# Fitting an antibody to an MmcQ/YjbR family protein

This site poses a mixed chemical problem. On a mostly helical surface, greasy phenylalanine and leucine side chains lie among glutamines and charged residues, so a binder must cover the former while leaving the latter with hydrogen-bond partners. The target is an MmcQ/YjbR family DNA-binding protein from Planctomycetota, possibly a single domain of it.

Target sequence: MSPSAYRKLALALPETIEHEHMGHPDFRVGGRIFATLRPDAGLGMVRLFPAQQAEFVTQAPKVFSPVPGGWGQRGATYILLKPARAASVKAALLTAWLNTAPAKLIKKFQSGQ

Starting antibody Fv: VH: QVQLQESGPGLVAPSQSLSITCTVSGFSLSLFGVNWVRQPPGKGLEWLGMILSLGSTSYNSALKSRLSISKDNSKSQVFLKMNSLHTDDTARYYCARLIFRGFDYWGQGTTLTVSS VL: DIVLTQSPASLSASVGETVTITCRASGNIYKYLAWYQQKQGKSPQLLVYYADNLEDGVPSRFSGSGSGTQYSLKINSLQPDDFGSYYCQHIYSAPLTFGGGTKLEIK

Co-folded model of the target and the binder:
């Protein structure tokens, strides 16, 4: 998928706002980053915990990989956008959003489903 | 509201198999992982295994050869199967929802007694 | 597998006292540590997540701390409702092991 399509999927999540982190777009809920985008590299990044990262990497290793170093050891996960399908990216973004959103907002999201 | 409810056979003979069902409501199994935990009488919590949102499973290393976890997202059910039961498997069995914070919702648990 | 060594195994204390329970991990768990309270005959309840954050509705007299391999749960000004069992657990990598537990009893 394109970087623009990734951006749209991230912003579709409730109360998500776009900011900038270290010169790259980032996506926040409740003031905290759950995802980033490197348009020039064709990479997304999502904040997962390590068990979730392992699940995504195992199921789609051509799309998902740990961020190198300590960030990846704590669950930060790259999404290679070019081969990525919308369903996989939506699942990863939603997972990261659920990990980051305030409990009140998660409860509201769940009741609306 | 989020709820988990375990149901199982209560009493099972040694060498037989256990099947316990966790029925969930208030959340989707396609979004959240579910874990199985047991507690023998008077003892601590023992993690048995989990099934994550995309269907990946992991198991307690000592019990892995006897355990199987599966789910049916459309029925909101998670299944724990344990083979070759021994009296040491007597415990209260819980299912719990996994989020990044830990296990935020637990069922009431169901007691399994393994006795001849 | 990461092993959690929880201490003490049991603890007697009076209402109004301050107690500390420790949890040592056999490897770095990067603050992916939770604390649970279990009252007799009840299911465990999440108290603390990511080592030092209180779950919603948990009284502020509870606090968690630590990083790396060393973690603690502190309970200030013990209340009658605080007596029961406490467990640490890591959710860093499978298996998601529990500590052995601490039974907190009224003196």
């Amino acid at each position: 998928m394109s970087p623009s399509a990734y951006r749209k999927l991230a912003l579709a999540l409730p109360e998500t706002i776009e900011h900038e982190h270290m010169g790259h777009p980032d996506f926040r809920v409740g003031g905290r980053i759950f995802a980033t985008l490197r348009p020039d590299a064709g990479l997304g990044m999502v904040r997962l915990f390590p068990a979730q990262q392992a699940e995504f990497v195992t199921q789609a290793p051509k799309v998902f990989s740990p961020v190198p170093g300590g960030w990846g050891q704590r669950g930060a996960t790259y999404i290679l956008l070019k081969p990525a399908r919308a369903a996989s990216v939506k699942a990863a973004l939603l997972t990261a959003w659920l990990n980051t959103a305030p409990a009140k907002l998660i409860k509201k999201f769940q009741s609306g489903q | 509201q989020v709820q988990l409810q375990e149901s199982g056979p209560g009493l099972v003979a040694p060498s037989q198999s256990l099947s316990i069902t966790c029925t969930v409501s208030g959340f989707s199994l396609s979004l959240f992982g579910v874990n199985w935990v047991r507690q023998p009488p008077g003892k601590g919590l023992e993690w048995l295994g989990m099934i994550l949102s995309l269907g990946s499973t992991s198991y307690n290393s000592a019990l892995k050869s006897r355990l199987s976890i599966s789910k049916d997202n459309s029925k909101s059910q998670v299944f724990l199967k344990m083979n070759s039961l021994h009296t040491d498997d007597t415990a209260r069995y819980y299912c719990a929802r996994l989020i990044f914070r830990g296990f935020d919702y637990w069922g009431q648990g169901t007691t399994l007694t393994v006795s001849s | 597998d990461i092993v959690l060594t929880q201490s003490p195994a049991s603890l007697s204390a009076s209402v109004g006292e301050t107690v500390t329970i420790t949890c040592r991990a056999s490897g770095n768990i990067y603050k992916y540590l939770a604390w649970y309270q279990q009252k007799q005959g009840k299911s465990p309840q999440l108290l603390v997540y990511y080592a030092d954050n209180l779950e919603d509705g948990v009284p502020s007299r509870f606090s968690g701390s630590g990083s790396g391999t060393q973690y603690s749960l502190k309970i200030n000004s013990l209340q009658p409702d605080d007596f029961g069992s406490y467990y640490c657990q890591h959710i860093y990598s499978a298996p998601l092991t529990f500590g052995g537990g601490t039974k907190l009893e009224i003196k």

Nothing here is measured in a lab: structures and outcomes alike are computed. HC and LC mark the antibody's heavy and light chains, each numbered sequentially. Every candidate is built on the running best, initially the starting Fv, and compared with it.

## 1. HC Y105S + LC Y32I

Problem: HC Y105 grazes target K107. LC Y32 packs against target F49, P50 and R74 and hydrogen-bonds to the R74 backbone. Would you expect HC Y105S + LC Y32I to destabilise the complex?

Solution: Yes, severe destabilisation is predicted, and both mutations are dropped. No reliable pose emerges. Losing the well-connected LC ring is a plausible cause, but the two effects cannot be separated.

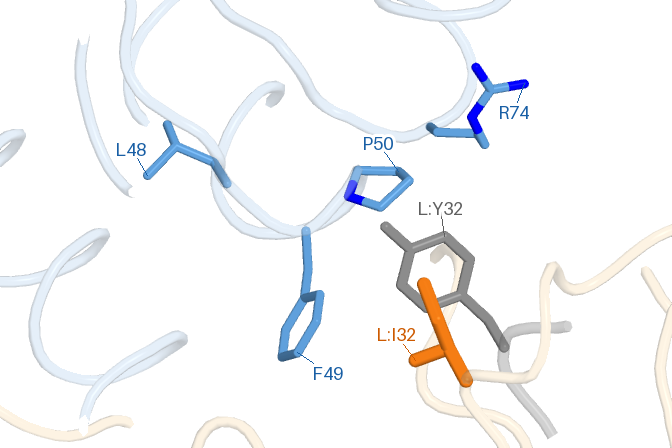
LC Y32I beside target F49, P50 and R74, with the old side chain gray, the new one orange and target residues blue. Each close-up shows one of several predicted models, with close polar atoms joined by dashes; a bond that most other predictions lack is treated as absent in the text.

## 2. HC F32L + HC Y105V

Problem: HC F32, in CDR-H1, rests on target L98 and Q110, while HC Y105 skims target K107. Is HC F32L + HC Y105V a help, a hindrance or neither?

Solution: A major hindrance, by prediction, so the pair is discarded. The model cannot place this candidate with confidence. Leucine may fall short of the surface the ring covers, though HC Y105V could also be responsible.

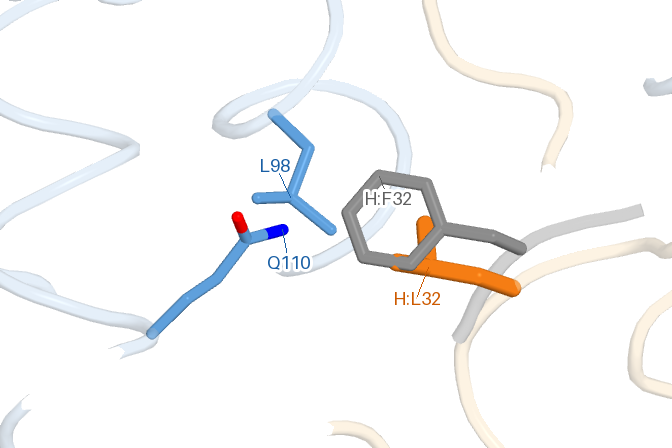
HC F32L beside target L98 and Q110.

## 3. HC L31M + LC Y32I

Problem: HC L31 lies against target L94, and LC Y32 against target F49, P50 and R74. Does HC L31M + LC Y32I bind more tightly or more loosely than the running best?

Solution: Far more loosely, the model predicts, and the starting Fv stays. Again there is no dependable pose. Both candidates carrying LC Y32I fare badly, which suggests a need for a flat ring there, although the mutation is never tested alone.

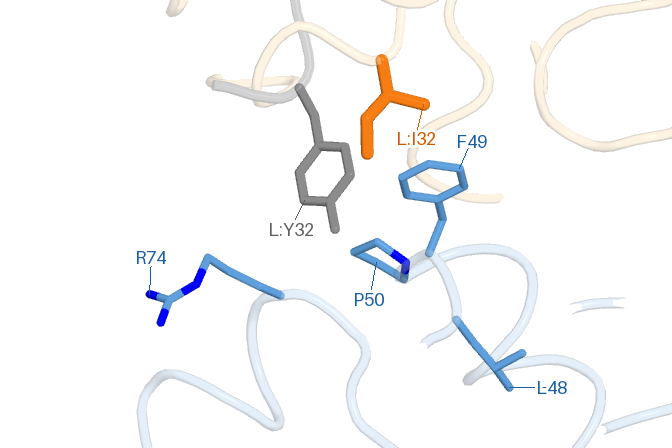
LC Y32I with target L48, F49, P50 and R74.

## 4. HC F100E + LC Y32F

Problem: HC F100, in CDR-H3, packs against target F49 and N99. LC Y32 contacts target F49, P50 and R74, with a hydrogen bond to the R74 backbone. Would you expect HC F100E + LC Y32F to destabilise the complex?

Solution: No, the complex is predicted to be more stable, and both mutations enter the running best. HC E100 still lies against target F49 and N99. LC F32 keeps target P50 and R74 but gives up F49 and the hydrogen bond. That bond thus seems dispensable, but the contacts neither explain the gain nor show which mutation earns it.

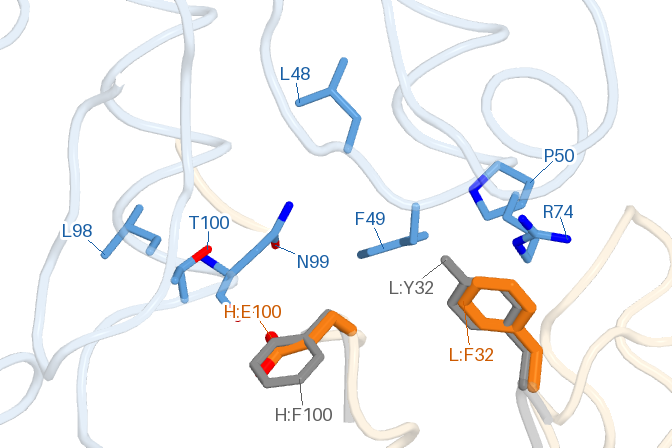
LC Y32F + HC F100E near target F49, P50, R74 and N99.

## 5. HC L52K + LC D56N

Problem: HC L52, in CDR-H2, sits against target A51 and E55. LC D56 has no lasting target contact. What is your verdict on HC L52K + LC D56N?

Solution: A large predicted hindrance, and neither is kept. No trustworthy pose results. Although lysine might seem a natural partner for target E55, it may suit this spot less well than a compact nonpolar side chain. A contribution from LC D56N cannot be excluded.

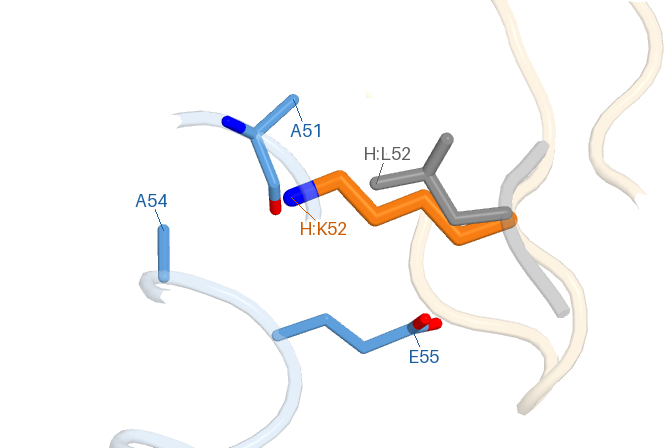
HC L52K, overlaid on the earlier design's pose, with target A51, A54 and E55.

## 6. HC R97D

Problem: HC R97, at the base of CDR-H3, only brushes target Q110. Does HC R97D tighten or loosen binding?

Solution: Predicted binding is much looser, so arginine stays. The aspartate makes no persistent target contact, but so small a loss hardly explains the result. Arginine here often braces CDR-H3 in antibodies, and reversing its charge may disturb the loop.

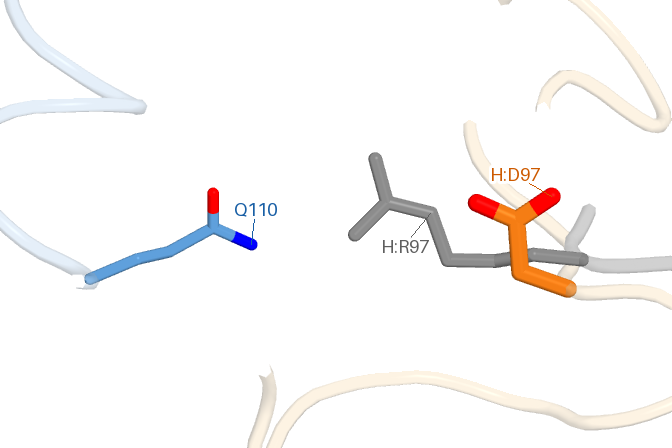
HC R97D beside target Q110.

## 7. HC S56E

Problem: HC S56 packs against target E55 and hydrogen-bonds to it through both backbone and side chain. Would you expect HC S56E to destabilise the complex?

Solution: Yes, strongly in the model, and it is set aside. The glutamate touches target E55, T58 and Q59 and hydrogen-bonds to Q59, but the bonds to E55 vanish. Replacing a hydrogen-bond donor with a negative charge beside that carboxylate probably outweighs the added contact.

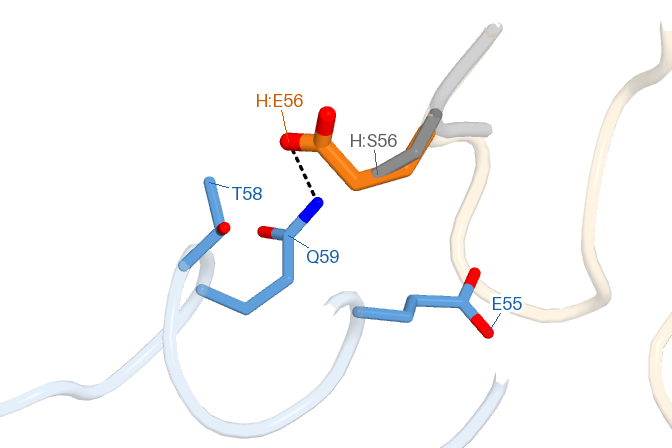
HC S56E with target E55, T58 and Q59.

## 8. HC I99N + LC F32Y

Problem: HC I99 grazes target F49, and LC F32 packs against target P50 and R74. Does HC I99N + LC F32Y help, hinder or do neither?

Solution: It is predicted to hinder, leaving the running best unchanged. HC N99 still grazes target F49. LC Y32 keeps target P50 and regains the bond to the R74 backbone, but no longer packs on R74. HC S56 also loses a hydrogen bond to target E55. Either mutation could be responsible, and restoring the tyrosine's bond does not ensure a gain.

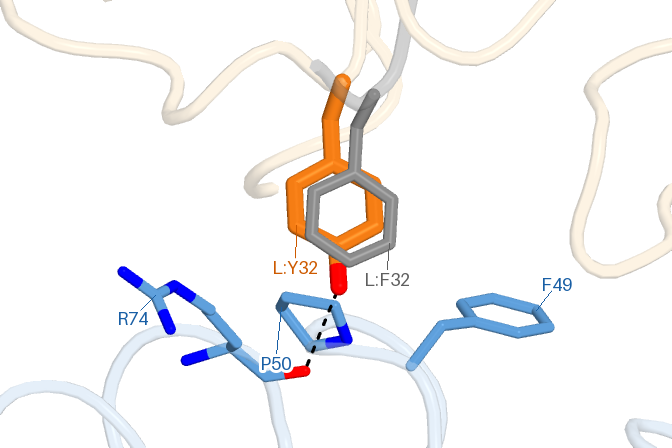
LC F32Y beside target F49, P50 and R74.

## 9. HC S53P

Problem: HC S53, in CDR-H2, makes only glancing contact with target E55. Does HC S53P bind more tightly or more loosely?

Solution: Neither; predicted binding is about the same, and serine is retained. Proline touches target E55 just as lightly. The loop apparently tolerates it while this position contributes little.

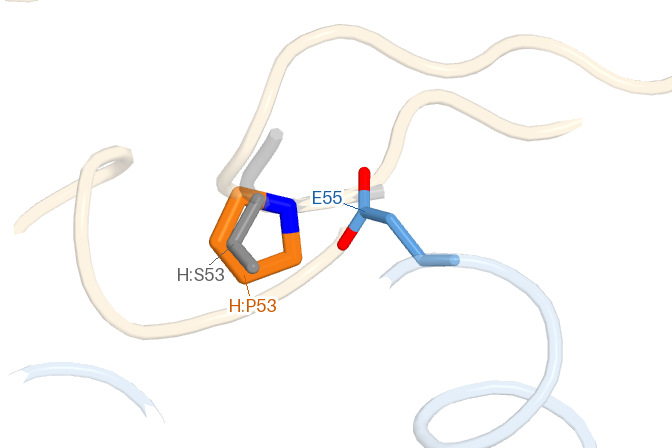
HC S53P beside target E55.

## 10. HC F32Y

Problem: In the running best, HC F32 packs against target L98. Would you expect HC F32Y to destabilise the complex?

Solution: No, a large stabilisation is predicted, and this becomes the running best. Tyrosine keeps the packing on target L98 and adds a hydrogen bond to target Q110. The likely advantage is that the ring still covers the leucine while its hydroxyl satisfies a neighbouring amide.

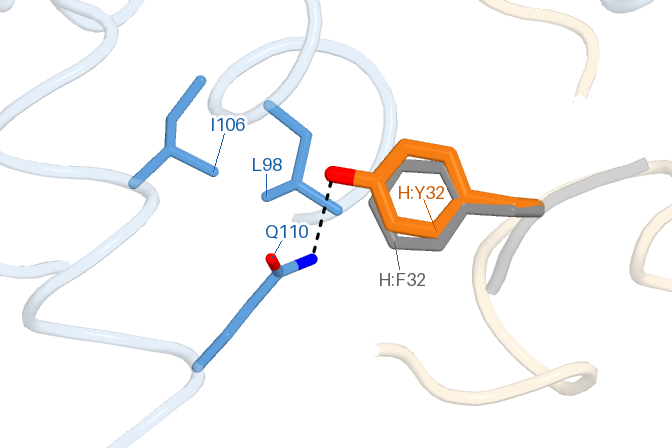
HC F32Y with target L98, I106 and Q110.

## 11. HC S53P + LC L96F

Problem: HC S53 now hydrogen-bonds to target E55 through both backbone and side chain. LC L96 has no consistent target contact. What is your verdict on HC S53P + LC L96F?

Solution: A predicted hindrance, and the pair is dropped. LC F96 reaches target A51, but HC P53 barely meets target E55. Proline has neither a backbone NH nor a hydroxyl, so it may cost more now that serine is bonding. The new LC ring could also contribute.

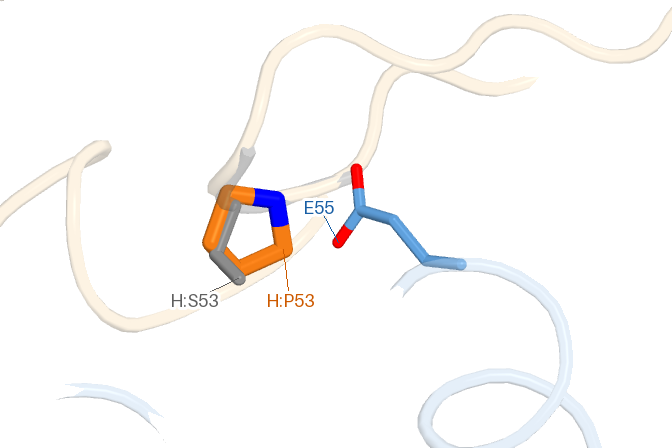
HC S53P with target E55.

## 12. HC S53Q

Problem: HC S53 holds target E55 by its backbone and its hydroxyl. Does HC S53Q bind more tightly or more loosely than the running best?

Solution: More tightly, according to the model, and it is carried forward. Glutamine preserves the backbone bond to target E55 and trades the side-chain bond for one to target T95. Its greater reach probably helps by tying the loop to another helix.

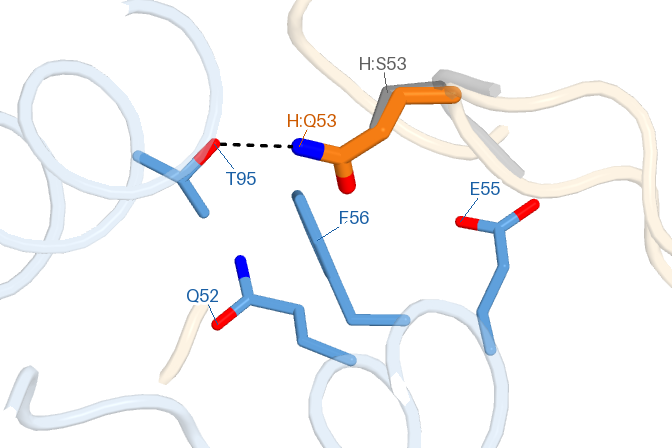
HC S53Q among target Q52, E55, F56 and T95.

## 13. HC L52N

Problem: HC L52 packs against target A51 and E55. Would you expect HC L52N to destabilise the complex?

Solution: Yes, the predicted loss is large, so leucine stays. Asparagine touches and hydrogen-bonds to target E55 but leaves A51. Meanwhile HC Q53, L54 and G55 all lose their backbone bonds to target E55. Leucine seems to position the loop around that carboxylate, a role that would also fit the earlier lysine result.

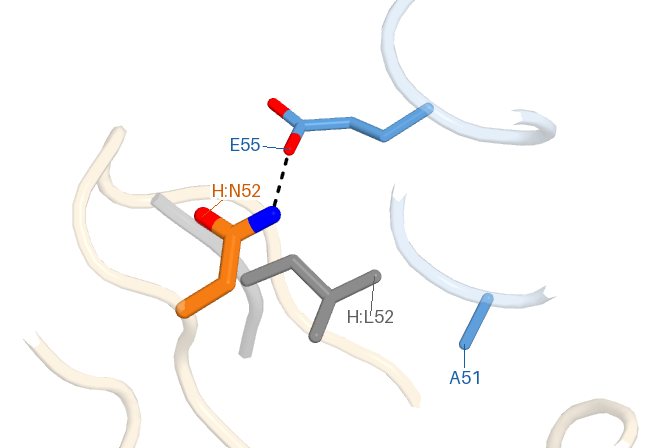
HC L52N beside target A51 and E55.

## 14. LC Y30N

Problem: LC Y30, in CDR-L1, hydrogen-bonds to target Q73. Is LC Y30N a help, a hindrance or neither?

Solution: Neither, really, in the prediction, and tyrosine is kept. Asparagine merely skims target Q73 and R74. The lost bond may be worth little because water can satisfy an exposed glutamine.

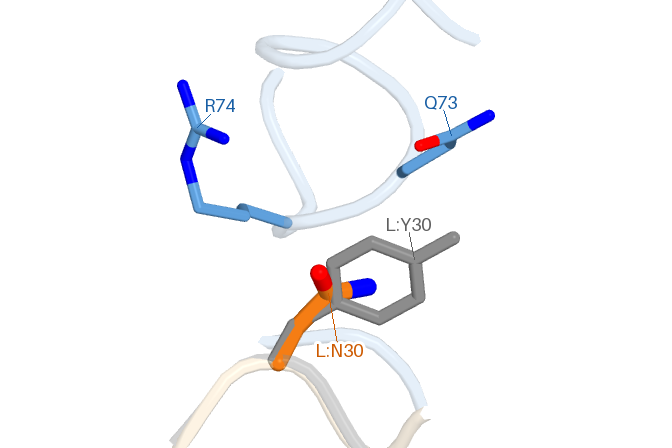
LC Y30N with target Q73 and R74.

## 15. LC Y92G

Problem: LC Y92, in CDR-L3, lies against target P50. Does LC Y92G tighten or loosen binding?

Solution: Looser binding is predicted, and it is not adopted. Glycine barely reaches target P50 and A51. HC E100 also loses its packing on target N99, and LC Y30 its bond to target Q73. Aromatic rings pack well on proline, and this one may steady the surrounding interface too.

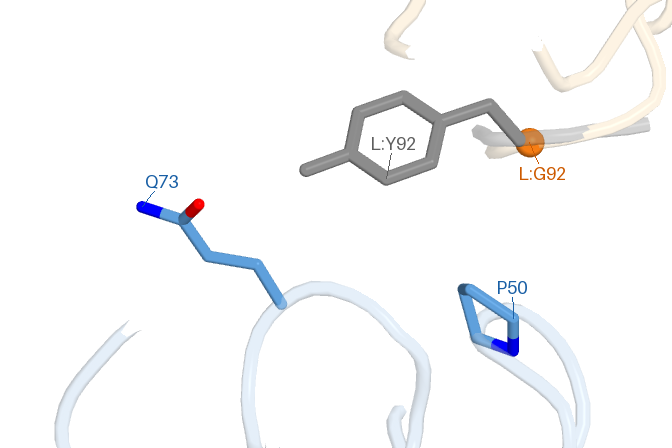
LC Y92G beside target P50 and Q73.

## 16. HC I99K

Problem: HC I99 makes only light contact with target F49. Would you expect HC I99K to destabilise the complex?

Solution: Yes, the modelled complex is less stable, so isoleucine remains. Lysine grazes target F49 as before, but HC L52 loses its packing on target A51. Local contacts do not explain the decline. Isoleucine may support the loop's shape, which would also fit the result with asparagine.

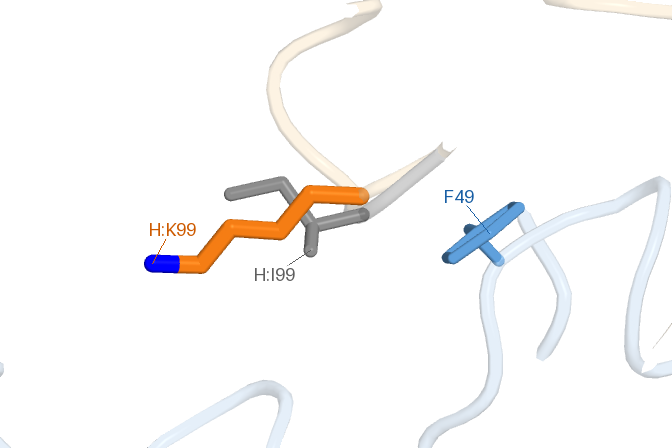
HC I99K beside target F49.

## The resulting design

Candidate 12 is the overall best, carrying HC F32Y + HC S53Q + HC F100E + LC Y32F. It is predicted to bind far better than the starting Fv, with a confidently modelled interface.

Final sequences: VH: QVQLQESGPGLVAPSQSLSITCTVSGFSLSLYGVNWVRQPPGKGLEWLGMILQLGSTSYNSALKSRLSISKDNSKSQVFLKMNSLHTDDTARYYCARLIERGFDYWGQGTTLTVSS VL: DIVLTQSPASLSASVGETVTITCRASGNIYKFLAWYQQKQGKSPQLLVYYADNLEDGVPSRFSGSGSGTQYSLKINSLQPDDFGSYYCQHIYSAPLTFGGGTKLEIK

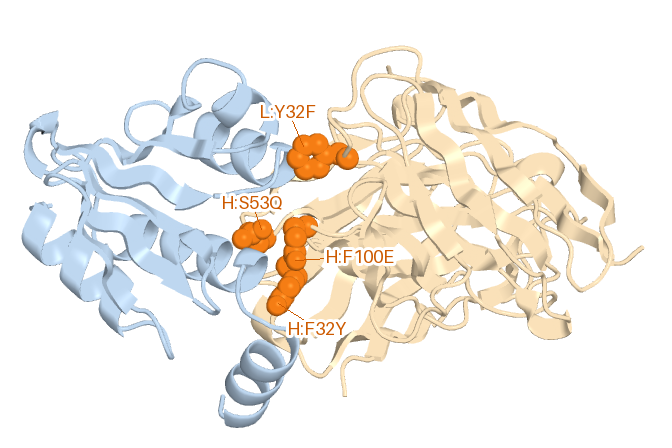
The whole final complex, with the target pale blue, the binder pale orange and side chains that differ from the start as orange spheres.

## What this target wants

The predictions favor a CDR-H2 that surrounds target E55 with backbone hydrogen bonds from HC positions 53 to 56. That arrangement does best with nonpolar leucine at HC 52, a glutamine long enough to reach target T95 at HC 53, and a small donor, serine, at HC 56.

They also favor rings on the neighbouring patches: tyrosine at HC 32 to cover target L98 and bond to Q110, and LC F32 and Y92 around target P50. Leucines at HC 31, 54 and 98 cover target L94, F56 and F49 respectively, though none is tested alone. HC E100 lies against target F49 and N99, but its benefit is seen only together with LC F32. LC 30 appears more forgiving.

The predictions argue against an acid at HC 56 or 97, polar replacements at HC 52 or 99, and stripping the side chain from LC 92. Paired mutations also cast doubt on aliphatic residues at position 32 of either chain. Above all, they disfavor gaining a contact at the expense of the bonds around target E55.